Designing a nanobody against ribosomal silencing factor RsfS

The target is ribosomal silencing factor RsfS from Bacillota.

Target sequence: MLTPREIADTAVKTLDAKQAKDIKLLHTTDLTVLADYFIICTATSSTHVKTLTDEVDKALSELGEPPLRREGYRGGGWILLDFGCVIVHIFQQDMREFYNLEHLWSDAEEISLSALPGPTA

Starting nanobody, numbered sequentially along its chain: DVQLVESGGGLVQPGGSLRLSCAASGRTFSNNGYGWFRQAPGKAREFVVAIGNDGHTADAVSLEGRFTISRDNAKNTVYLQINSLRPEDTAVYYCASGRKLAPGLIYDEGSYDYWGQGTLVTVSS

The predicted pose of the binder on its target:
């Protein structure tokens, strides 16, 4: 069983390896009961949204941490994967700007991705 | 106020299908999001599926896509389609509505202000 941070780190590494753009990792433990970490990233197309979603799901499922809930649109402009303690948002740019979740969580600590272990933090 | 009345529950065979209806009345149906929750005997109430006022949906992954929500704004009605029924699906199913169903909140019970009385689904062994 992975810790919340290990789940978040795995998700970020997977997104980065599959060329997600503008990945943010937010530490939210003290701000909401919904999760310990939020991850927000940008995909370049609806196909890329699906690829990122599938790869994060696969990576964490193989480690015994499958998602609990999924939310989004069938058209693929946005998908949310909820791992309980970690929530991953995968947006096309227009949808990311529309929801503007980083302003909602503006008080959250943003974790520097350069500090993550591995070749593509 | 919003009033919600579920219907369509009953006894079904394993592997069968069932469609539940939730008739909504009150101020504005189209501005609300809706969710289905269920509570088996002796268990905590759990999230099943939900749909936002903008049409996005959420589902519990453990239910393997067997539960589908839809809404008909012209009839002020929300539906839950249940396929491939299993004995563990036996529960009271509740319809709920809320106005503040942002991404990541739509599956949280606390986001829902109004709840129906529930309808019982029994899957025989």
């Amino acid at each position: 069983m992975l810790t919340p941070r290990e789940i978040a780190d795995t998700a970020v590494k997977t997104l980065d390896a599959k060329q997600a753009k503008d990945i943010k990792l937010l530490h939210t433990t003290d701000l909401t009961v919904l999760a310990d970490y939020f991850i927000i990233c940008t995909a370049t197309s609806s196909t890329h949204v699906k690829t990122l979603t599938d790869e994060v799901d696969k990576a964490l499922s193989e480690l015994g941490e499958p998602p609990l809930r999924r939310e989004g649109y069938r058209g693929g402009g946005w998908i949310l994967l909820d791992f309980g303690c970690v929530i991953v948002h995968i947006f096309q740019q227009d949808m990311r700007e529309f929801y503007n979740l980083e302003h909602l969580w503006s008080d959250a600590e943003e974790i520097s991705l350069s500090a993550l272990p591995g070749p593509t933090a | 106020d919003v009033q919600l009345v579920e219907s369509g529950g009953g006894l079904v065979q394993p592997g069968g299908s069932l469609r539940l209806s939730c008739a909504a009345s009150g101020r504005t149906f189209s501005n609300n999001g809706y969710g289905w929750f269920r509570q088996a005997p002796g268990k905590a109430r759990e999230f099943v599926v939900a749909i936002g006022n903008d049409g996005h949906t959420a589902d519990a992954v453990s239910l393997e896509g067997r539960f589908t929500i839809s809404r008909d704004n012209a009839k002020n009605t929300v539906y839950l389609q249940i396929n491939s029924l299993r004995p563990e699906d036996t529960a009271v199913y509740y319809c709920a509505s809320g106005r503040k169903l942002a991404p990541g909140l739509i599956y949280d019970e606390g986001s829902y202000d109004y709840w129906g009385q529930g309808t019982l689904v029994t899957v025989s062994s």

All structures and effects on binding described here come from computer prediction, and none is measured.

Q: What happens when the starting nanobody, our first baseline, takes D54E in CDR2 with R99F and L105F in CDR3?

A: It is predicted to bind more weakly, and the baseline stays. The binder's Asp54 hydrogen-bonds to the target's Tyr73 and Tyr99, its Leu105 rests against target Leu34, and its Arg99 has no lasting contact. Glutamate's extra carbon may overshoot the tyrosines, but the variant cannot be placed reliably, so its contacts are unknown.

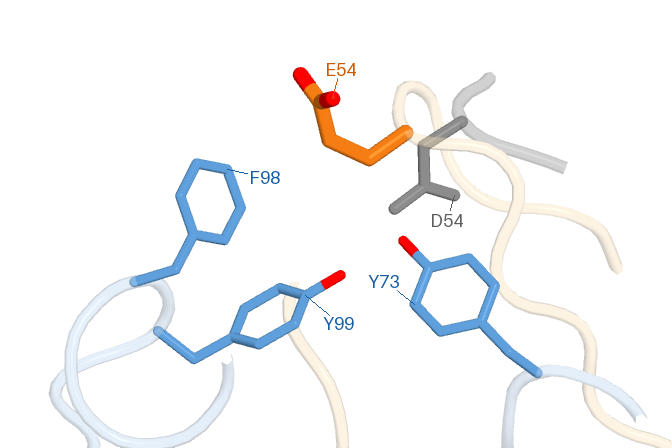
D54E near target Tyr73, Phe98 and Tyr99, with the old side chain gray, the new one orange and target residues blue. Each close-up shows one of several predicted models, with close polar atoms joined by dashes; a bond that most other predictions lack is treated as absent in the text.

Q: How does D54E fare alongside P103G in CDR3?

A: Computed binding falls sharply, and the variant has no dependable position on the target. The binder's Pro103 lies against the target's Trp78 and Tyr99. Glycine gives up that nonpolar ring and loosens the loop, which could add to any cost of lengthening Asp54.

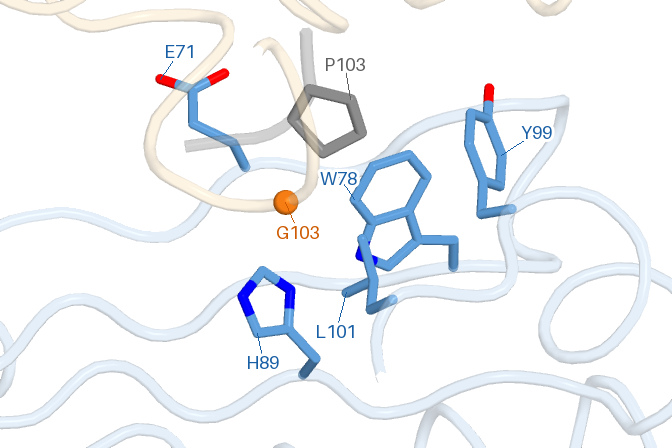
P103G near target Trp78, Tyr99 and Leu101.

Q: What about three CDR3 mutations, P103L, L105I and I106T?

A: The variant underperforms in silico. In the baseline, these binder residues meet the target's Trp78 and Tyr99, Leu34, and Glu71, respectively. Leucine and isoleucine keep the first two positions greasy but reshape them, while threonine is smaller and more polar than Ile106. Shape may matter here, though no trustworthy complex emerges to show it.

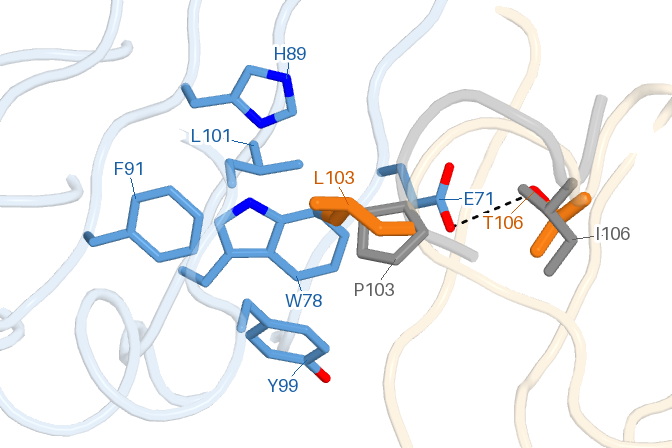
P103L and I106T near target Glu71, Trp78 and Tyr99.

Q: Suppose three positions become methionine, through D54M, G104M and L105M?

A: The result is a poorer predicted binder, with an uncertain placement. Methionine cannot reproduce Asp54's hydrogen bonds to the target tyrosines. The binder's Gly104 bonds to target Glu71 through its backbone, and adding a side chain there, next to a reshaped Leu105, might shift the loop.

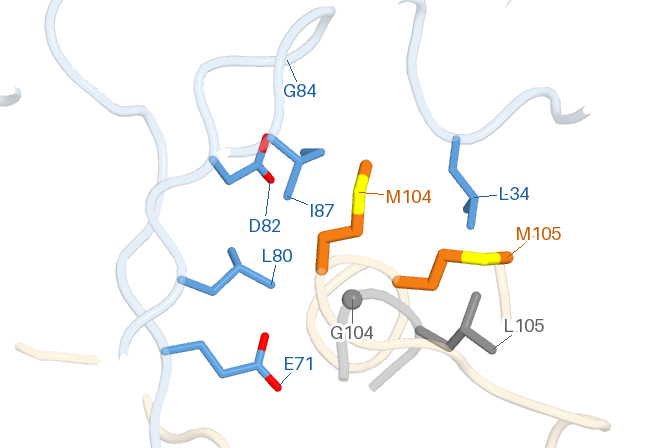
G104M and L105M near target Leu34, Glu71 and Leu80.

Q: What follows from D59N in CDR2 with Y107E in CDR3?

A: The modelled interface deteriorates badly. The binder's Asp59 pairs backbone to backbone with the target's Arg70 and forms a salt bridge with it, which neutral asparagine cannot do. Binder Tyr107 leans on target Arg69 and Asp82 and hydrogen-bonds to the latter, so glutamate would put like charges close together. Either could explain why the variant finds no clear seat.

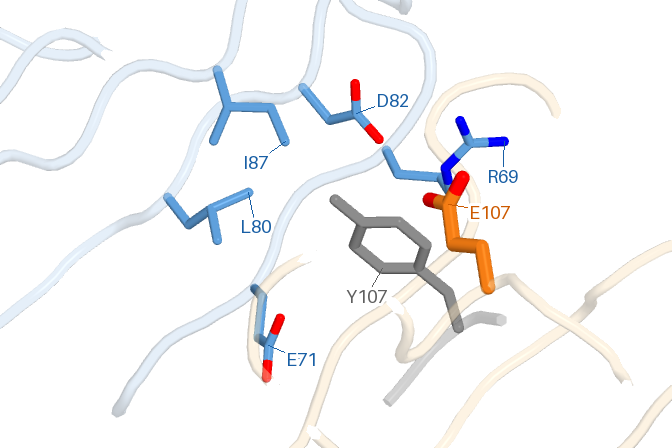
Y107E, overlaid on the earlier design's pose, near target Arg69, Leu80 and Asp82.

Q: And if D54E is paired with L105Y?

A: This variant is predicted to bind much more weakly and yields no reliable structure of the complex. Tyrosine brings a bulky ring and a hydroxyl to where the binder's Leu105 meets nonpolar target Leu34. D54E has now featured in three losing steps, but always in company, so its own share is unknown.

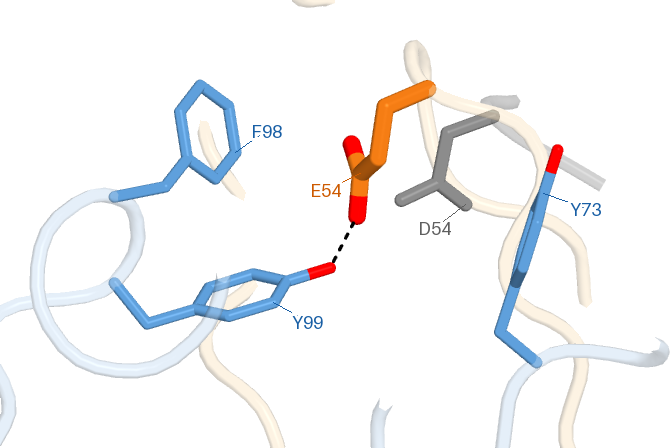
D54E near target Tyr73, Phe98 and Tyr99.

Q: How does the nanobody respond to H56T in CDR2 and Y107H in CDR3?

A: Computed binding goes far down. The binder's His56 hydrogen-bonds to the target's Glu71 and nestles against Tyr73 and Trp78, a span that little threonine probably cannot cover. Histidine at binder position 107 keeps a ring but may fall short of target Asp82. Both ideas rest on the old contacts, since the new ones are unresolved.

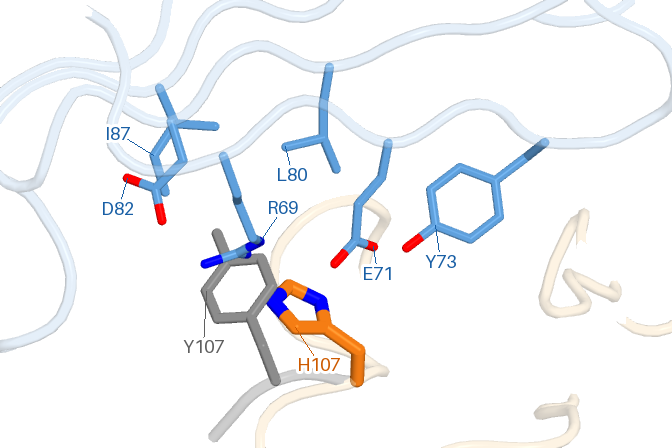
Y107H near target Arg69, Leu80 and Asp82.

Q: What do H56I and A58H in CDR2 do together with P103K?

A: They make a much poorer predicted binder, whose position is left in doubt. Isoleucine cannot supply His56's side-chain hydrogen bonding. The binder's Ala58 sits against target Glu71, where a histidine may lack room, and lysine replaces the compact proline beside target Trp78 with a long, charged chain.

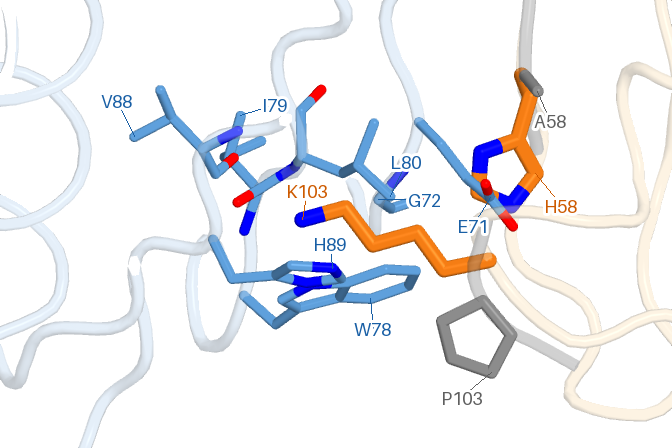
P103K and A58H, overlaid on the earlier design's pose, near target Glu71, Trp78 and Leu80.

Q: What is the effect of T57P and A58V in CDR2 with I106K in CDR3?

A: The variant underperforms heavily in silico and cannot be docked with confidence. The binder's Thr57 makes a backbone hydrogen bond with the backbone of target Gly72. Proline lacks an amide hydrogen and restricts the chain, so it may upset this pairing. Valine and lysine also alter two binder side chains that touch target Glu71.

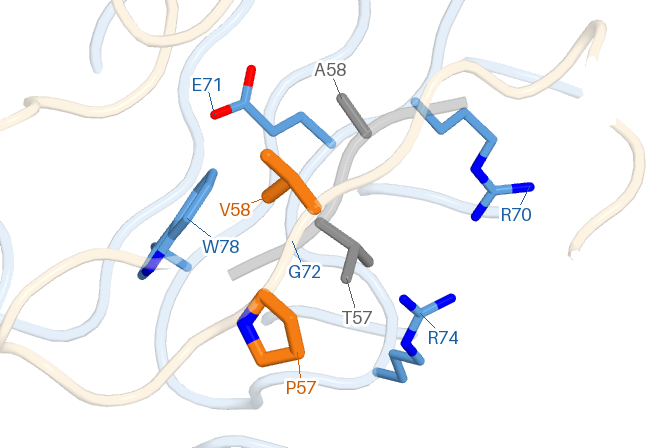
A58V and T57P near target Arg70, Glu71 and Gly72.

Q: Does it go differently when I106K comes with D54V?

A: Again the modelled interface deteriorates greatly. A lysine near target Glu71 looks attractive on charge alone, but no well-defined complex appears to support a salt bridge. It replaces the branched, nonpolar surface of binder Ile106, while valine removes Asp54's means of bonding to target Tyr73 and Tyr99.

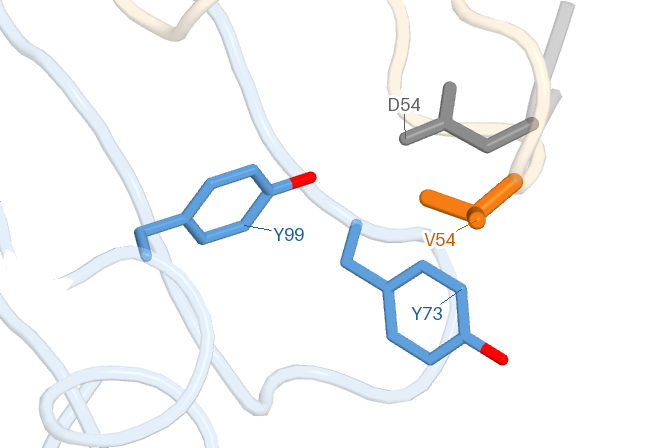
D54V near target Tyr73 and Tyr99.

Q: What comes of D59E in CDR2 with A102K in CDR3?

A: The variant is predicted to bind more tightly, and both mutations enter the baseline. Binder Glu59 keeps the backbone pairing and the salt bridge with target Arg70. Binder Lys102, like the alanine before it, only grazes target Glu71. Meanwhile the binder's Pro103 loses touch with target Tyr99, and its Tyr107 with target Asp82. These contacts do not explain the gain, and neither mutation can be credited alone.

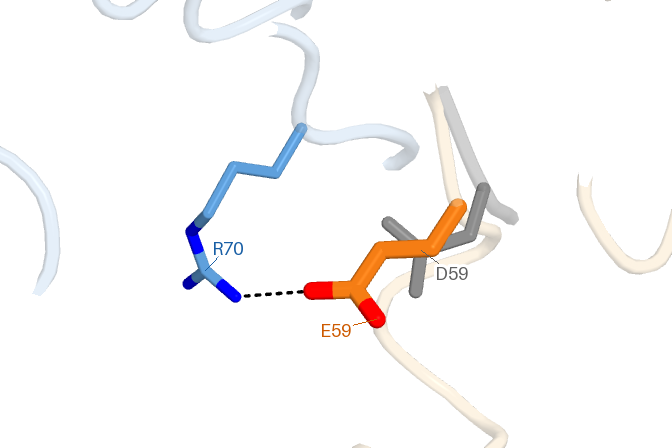
D59E beside target Arg70.

Q: On this baseline, what do P103H and G104Q in CDR3 bring?

A: Computed binding drops steeply, so the pair is set aside. The binder gives up the proline against target Trp78 and the glycine whose backbone bonds to target Glu71. These two residues have unusual backbone preferences, so replacing both probably reshapes the loop, although the variant's placement is too uncertain to tell.

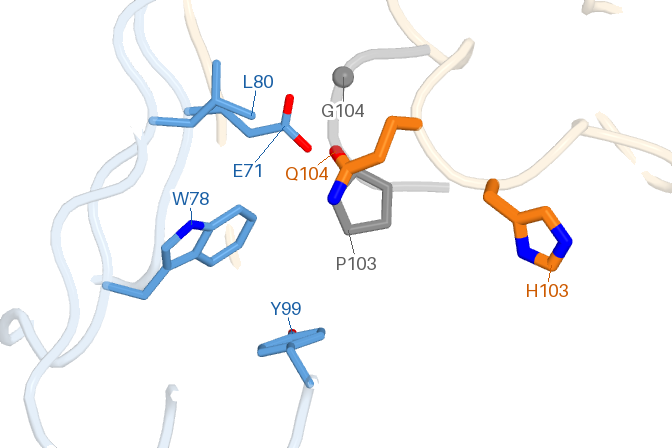
P103H and G104Q, overlaid on the earlier design's pose, near target Glu71, Trp78 and Tyr99.

Q: How about A58V in CDR2 with L105A in CDR3?

A: The nanobody is predicted to bind far more weakly, with no convincing fit. Valine adds bulk where binder Ala58 meets target Glu71, and alanine removes most of the side chain that reaches target Leu34. Crowding at one spot and a gap at the other are both plausible.

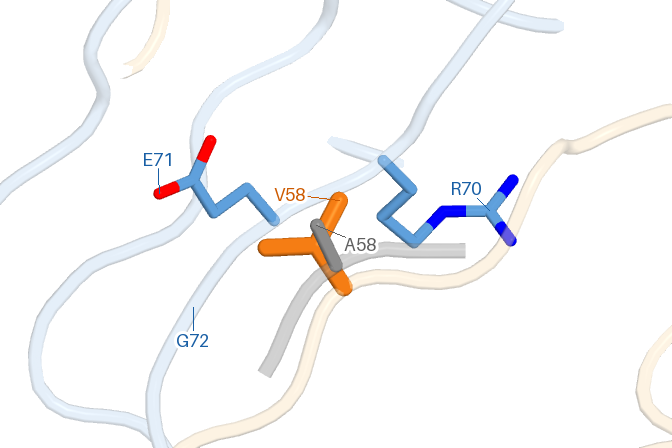
A58V, overlaid on the earlier design's pose, near target Arg70, Glu71 and Gly72.

Q: What if P103H and G104Q are joined by I106L?

A: This variant outperforms the baseline in silico by a wide margin, and all three mutations are carried forward. Binder His103 leaves target Trp78, hydrogen-bonds to the backbone of target Tyr99 and lies against target Leu104. Binder Gln104 makes no lasting contact, but binder Leu106 now supplies a backbone hydrogen bond to target Glu71 while still resting against it. The binder's Lys102 settles against target Phe98 and Tyr99 and bonds to the Phe98 backbone, and its Leu105 trades target Leu34 for Leu80.

The same variant without I106L fared very badly, so leucine makes the difference in this setting. It branches farther from the backbone than isoleucine, which may let the loop adopt the new arrangement. Whether I106L would help by itself is untested.

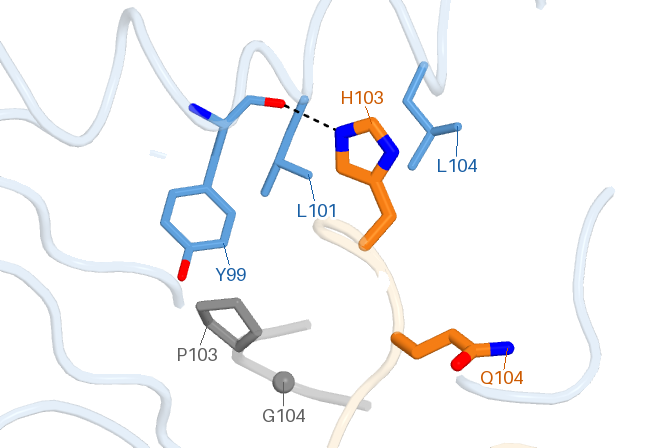
P103H and G104Q near target Tyr99, Leu101 and Leu104, with the earlier binder overlaid on this variant's pose.

Q: From there, what do H103G, Q104L and L105G do in CDR3?

A: The modelled interface gets much worse, and the baseline holds. The glycines remove the binder side chains that meet target Tyr99, Leu104 and Leu80, and probably make the loop floppier. Binder Gln104 has no steady contact to lose, and with no reliable placement, the leucine's role is unclear.

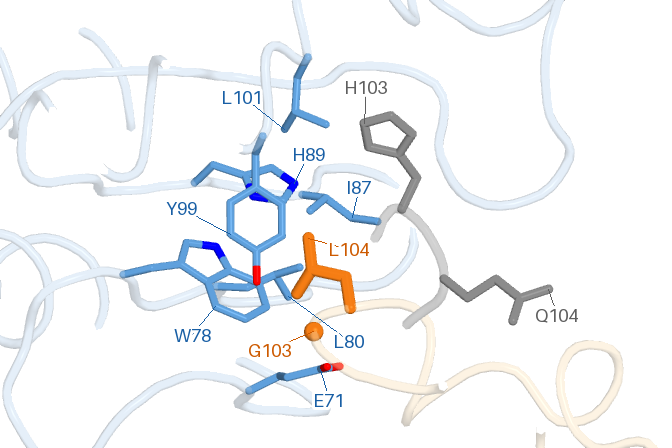
Q104L and H103G, overlaid on the earlier design's pose, near target Glu71, Leu80 and Tyr99.

Q: What happens with H103L and L106D?

A: Computed binding goes down a long way, and the complex is poorly defined. Leucine's side chain cannot hydrogen-bond to the backbone of target Tyr99 as a histidine can. Aspartate at binder position 106 would set a negative charge next to target Glu71, a likely source of repulsion.

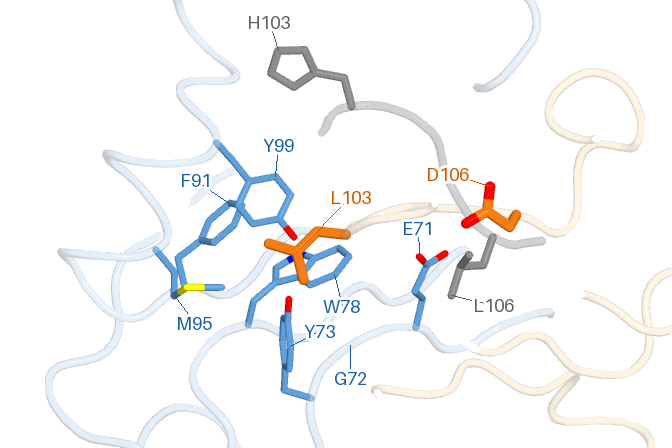
H103L and L106D, overlaid on the earlier design's pose, near target Glu71, Trp78 and Tyr99.

Q: How does the baseline take E59P in CDR2 with K102L and Y107H in CDR3?

A: It becomes a far poorer predicted binder, so these mutations are dropped. Proline forfeits the salt bridge to target Arg70 and may break the backbone pairing. Leucine lacks the amine with which binder Lys102 can bond to target Phe98, and histidine is smaller than Tyr107, which now spans target Arg69, Leu80 and Asp82. Without a dependable structure, the loss cannot be divided among them.

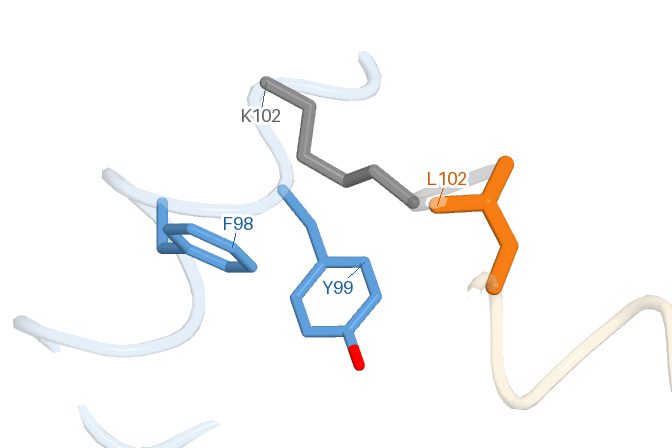
K102L, overlaid on the earlier design's pose, near target Phe98 and Tyr99.

The best design overall carries D59E, A102K, P103H, G104Q and I106L. It is predicted to bind much more tightly than the start, with moderate confidence in the modelled interface.

Final sequence: DVQLVESGGGLVQPGGSLRLSCAASGRTFSNNGYGWFRQAPGKAREFVVAIGNDGHTAEAVSLEGRFTISRDNAKNTVYLQINSLRPEDTAVYYCASGRKLKHQLLYDEGSYDYWGQGTLVTVSS

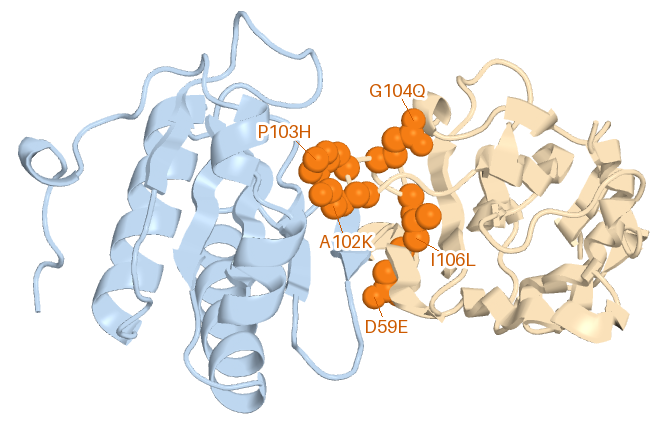
The whole final complex, with the target pale blue, the binder pale orange and side chains that differ from the start as orange spheres.

The predictions favor a binder that runs along the target's strand from Leu68 to Gly72, pairing backbones through Thr57, Glu59 and framework Val61, while framework Phe47 covers target Arg69. In CDR2 they favor an acid at 59 for target Arg70, a small residue at 58, histidine at 56 for target Glu71, Tyr73 and Trp78, and the short Asp54 for target Tyr73.

In CDR3 they favor hydrogen-bond donors, Lys102 and His103, that reach the backbone of the target's helical Phe98 and Tyr99. Leucine suits binder position 105 against target Leu80 and 106 against target Glu71, and tyrosine at 107 covers target Arg69, Leu80 and Asp82. Binder Gln104 belongs to the favored combination without a steady contact of its own.

The predictions disfavor variants with proline in the paired CDR2 stretch, extra bulk at 58, charge at 106, or smaller side chains at 56, 105 and 107. Because every step changes several residues, these cautions apply to combinations, and mutations that lose in one setting can be part of a large predicted gain when a neighbor changes too.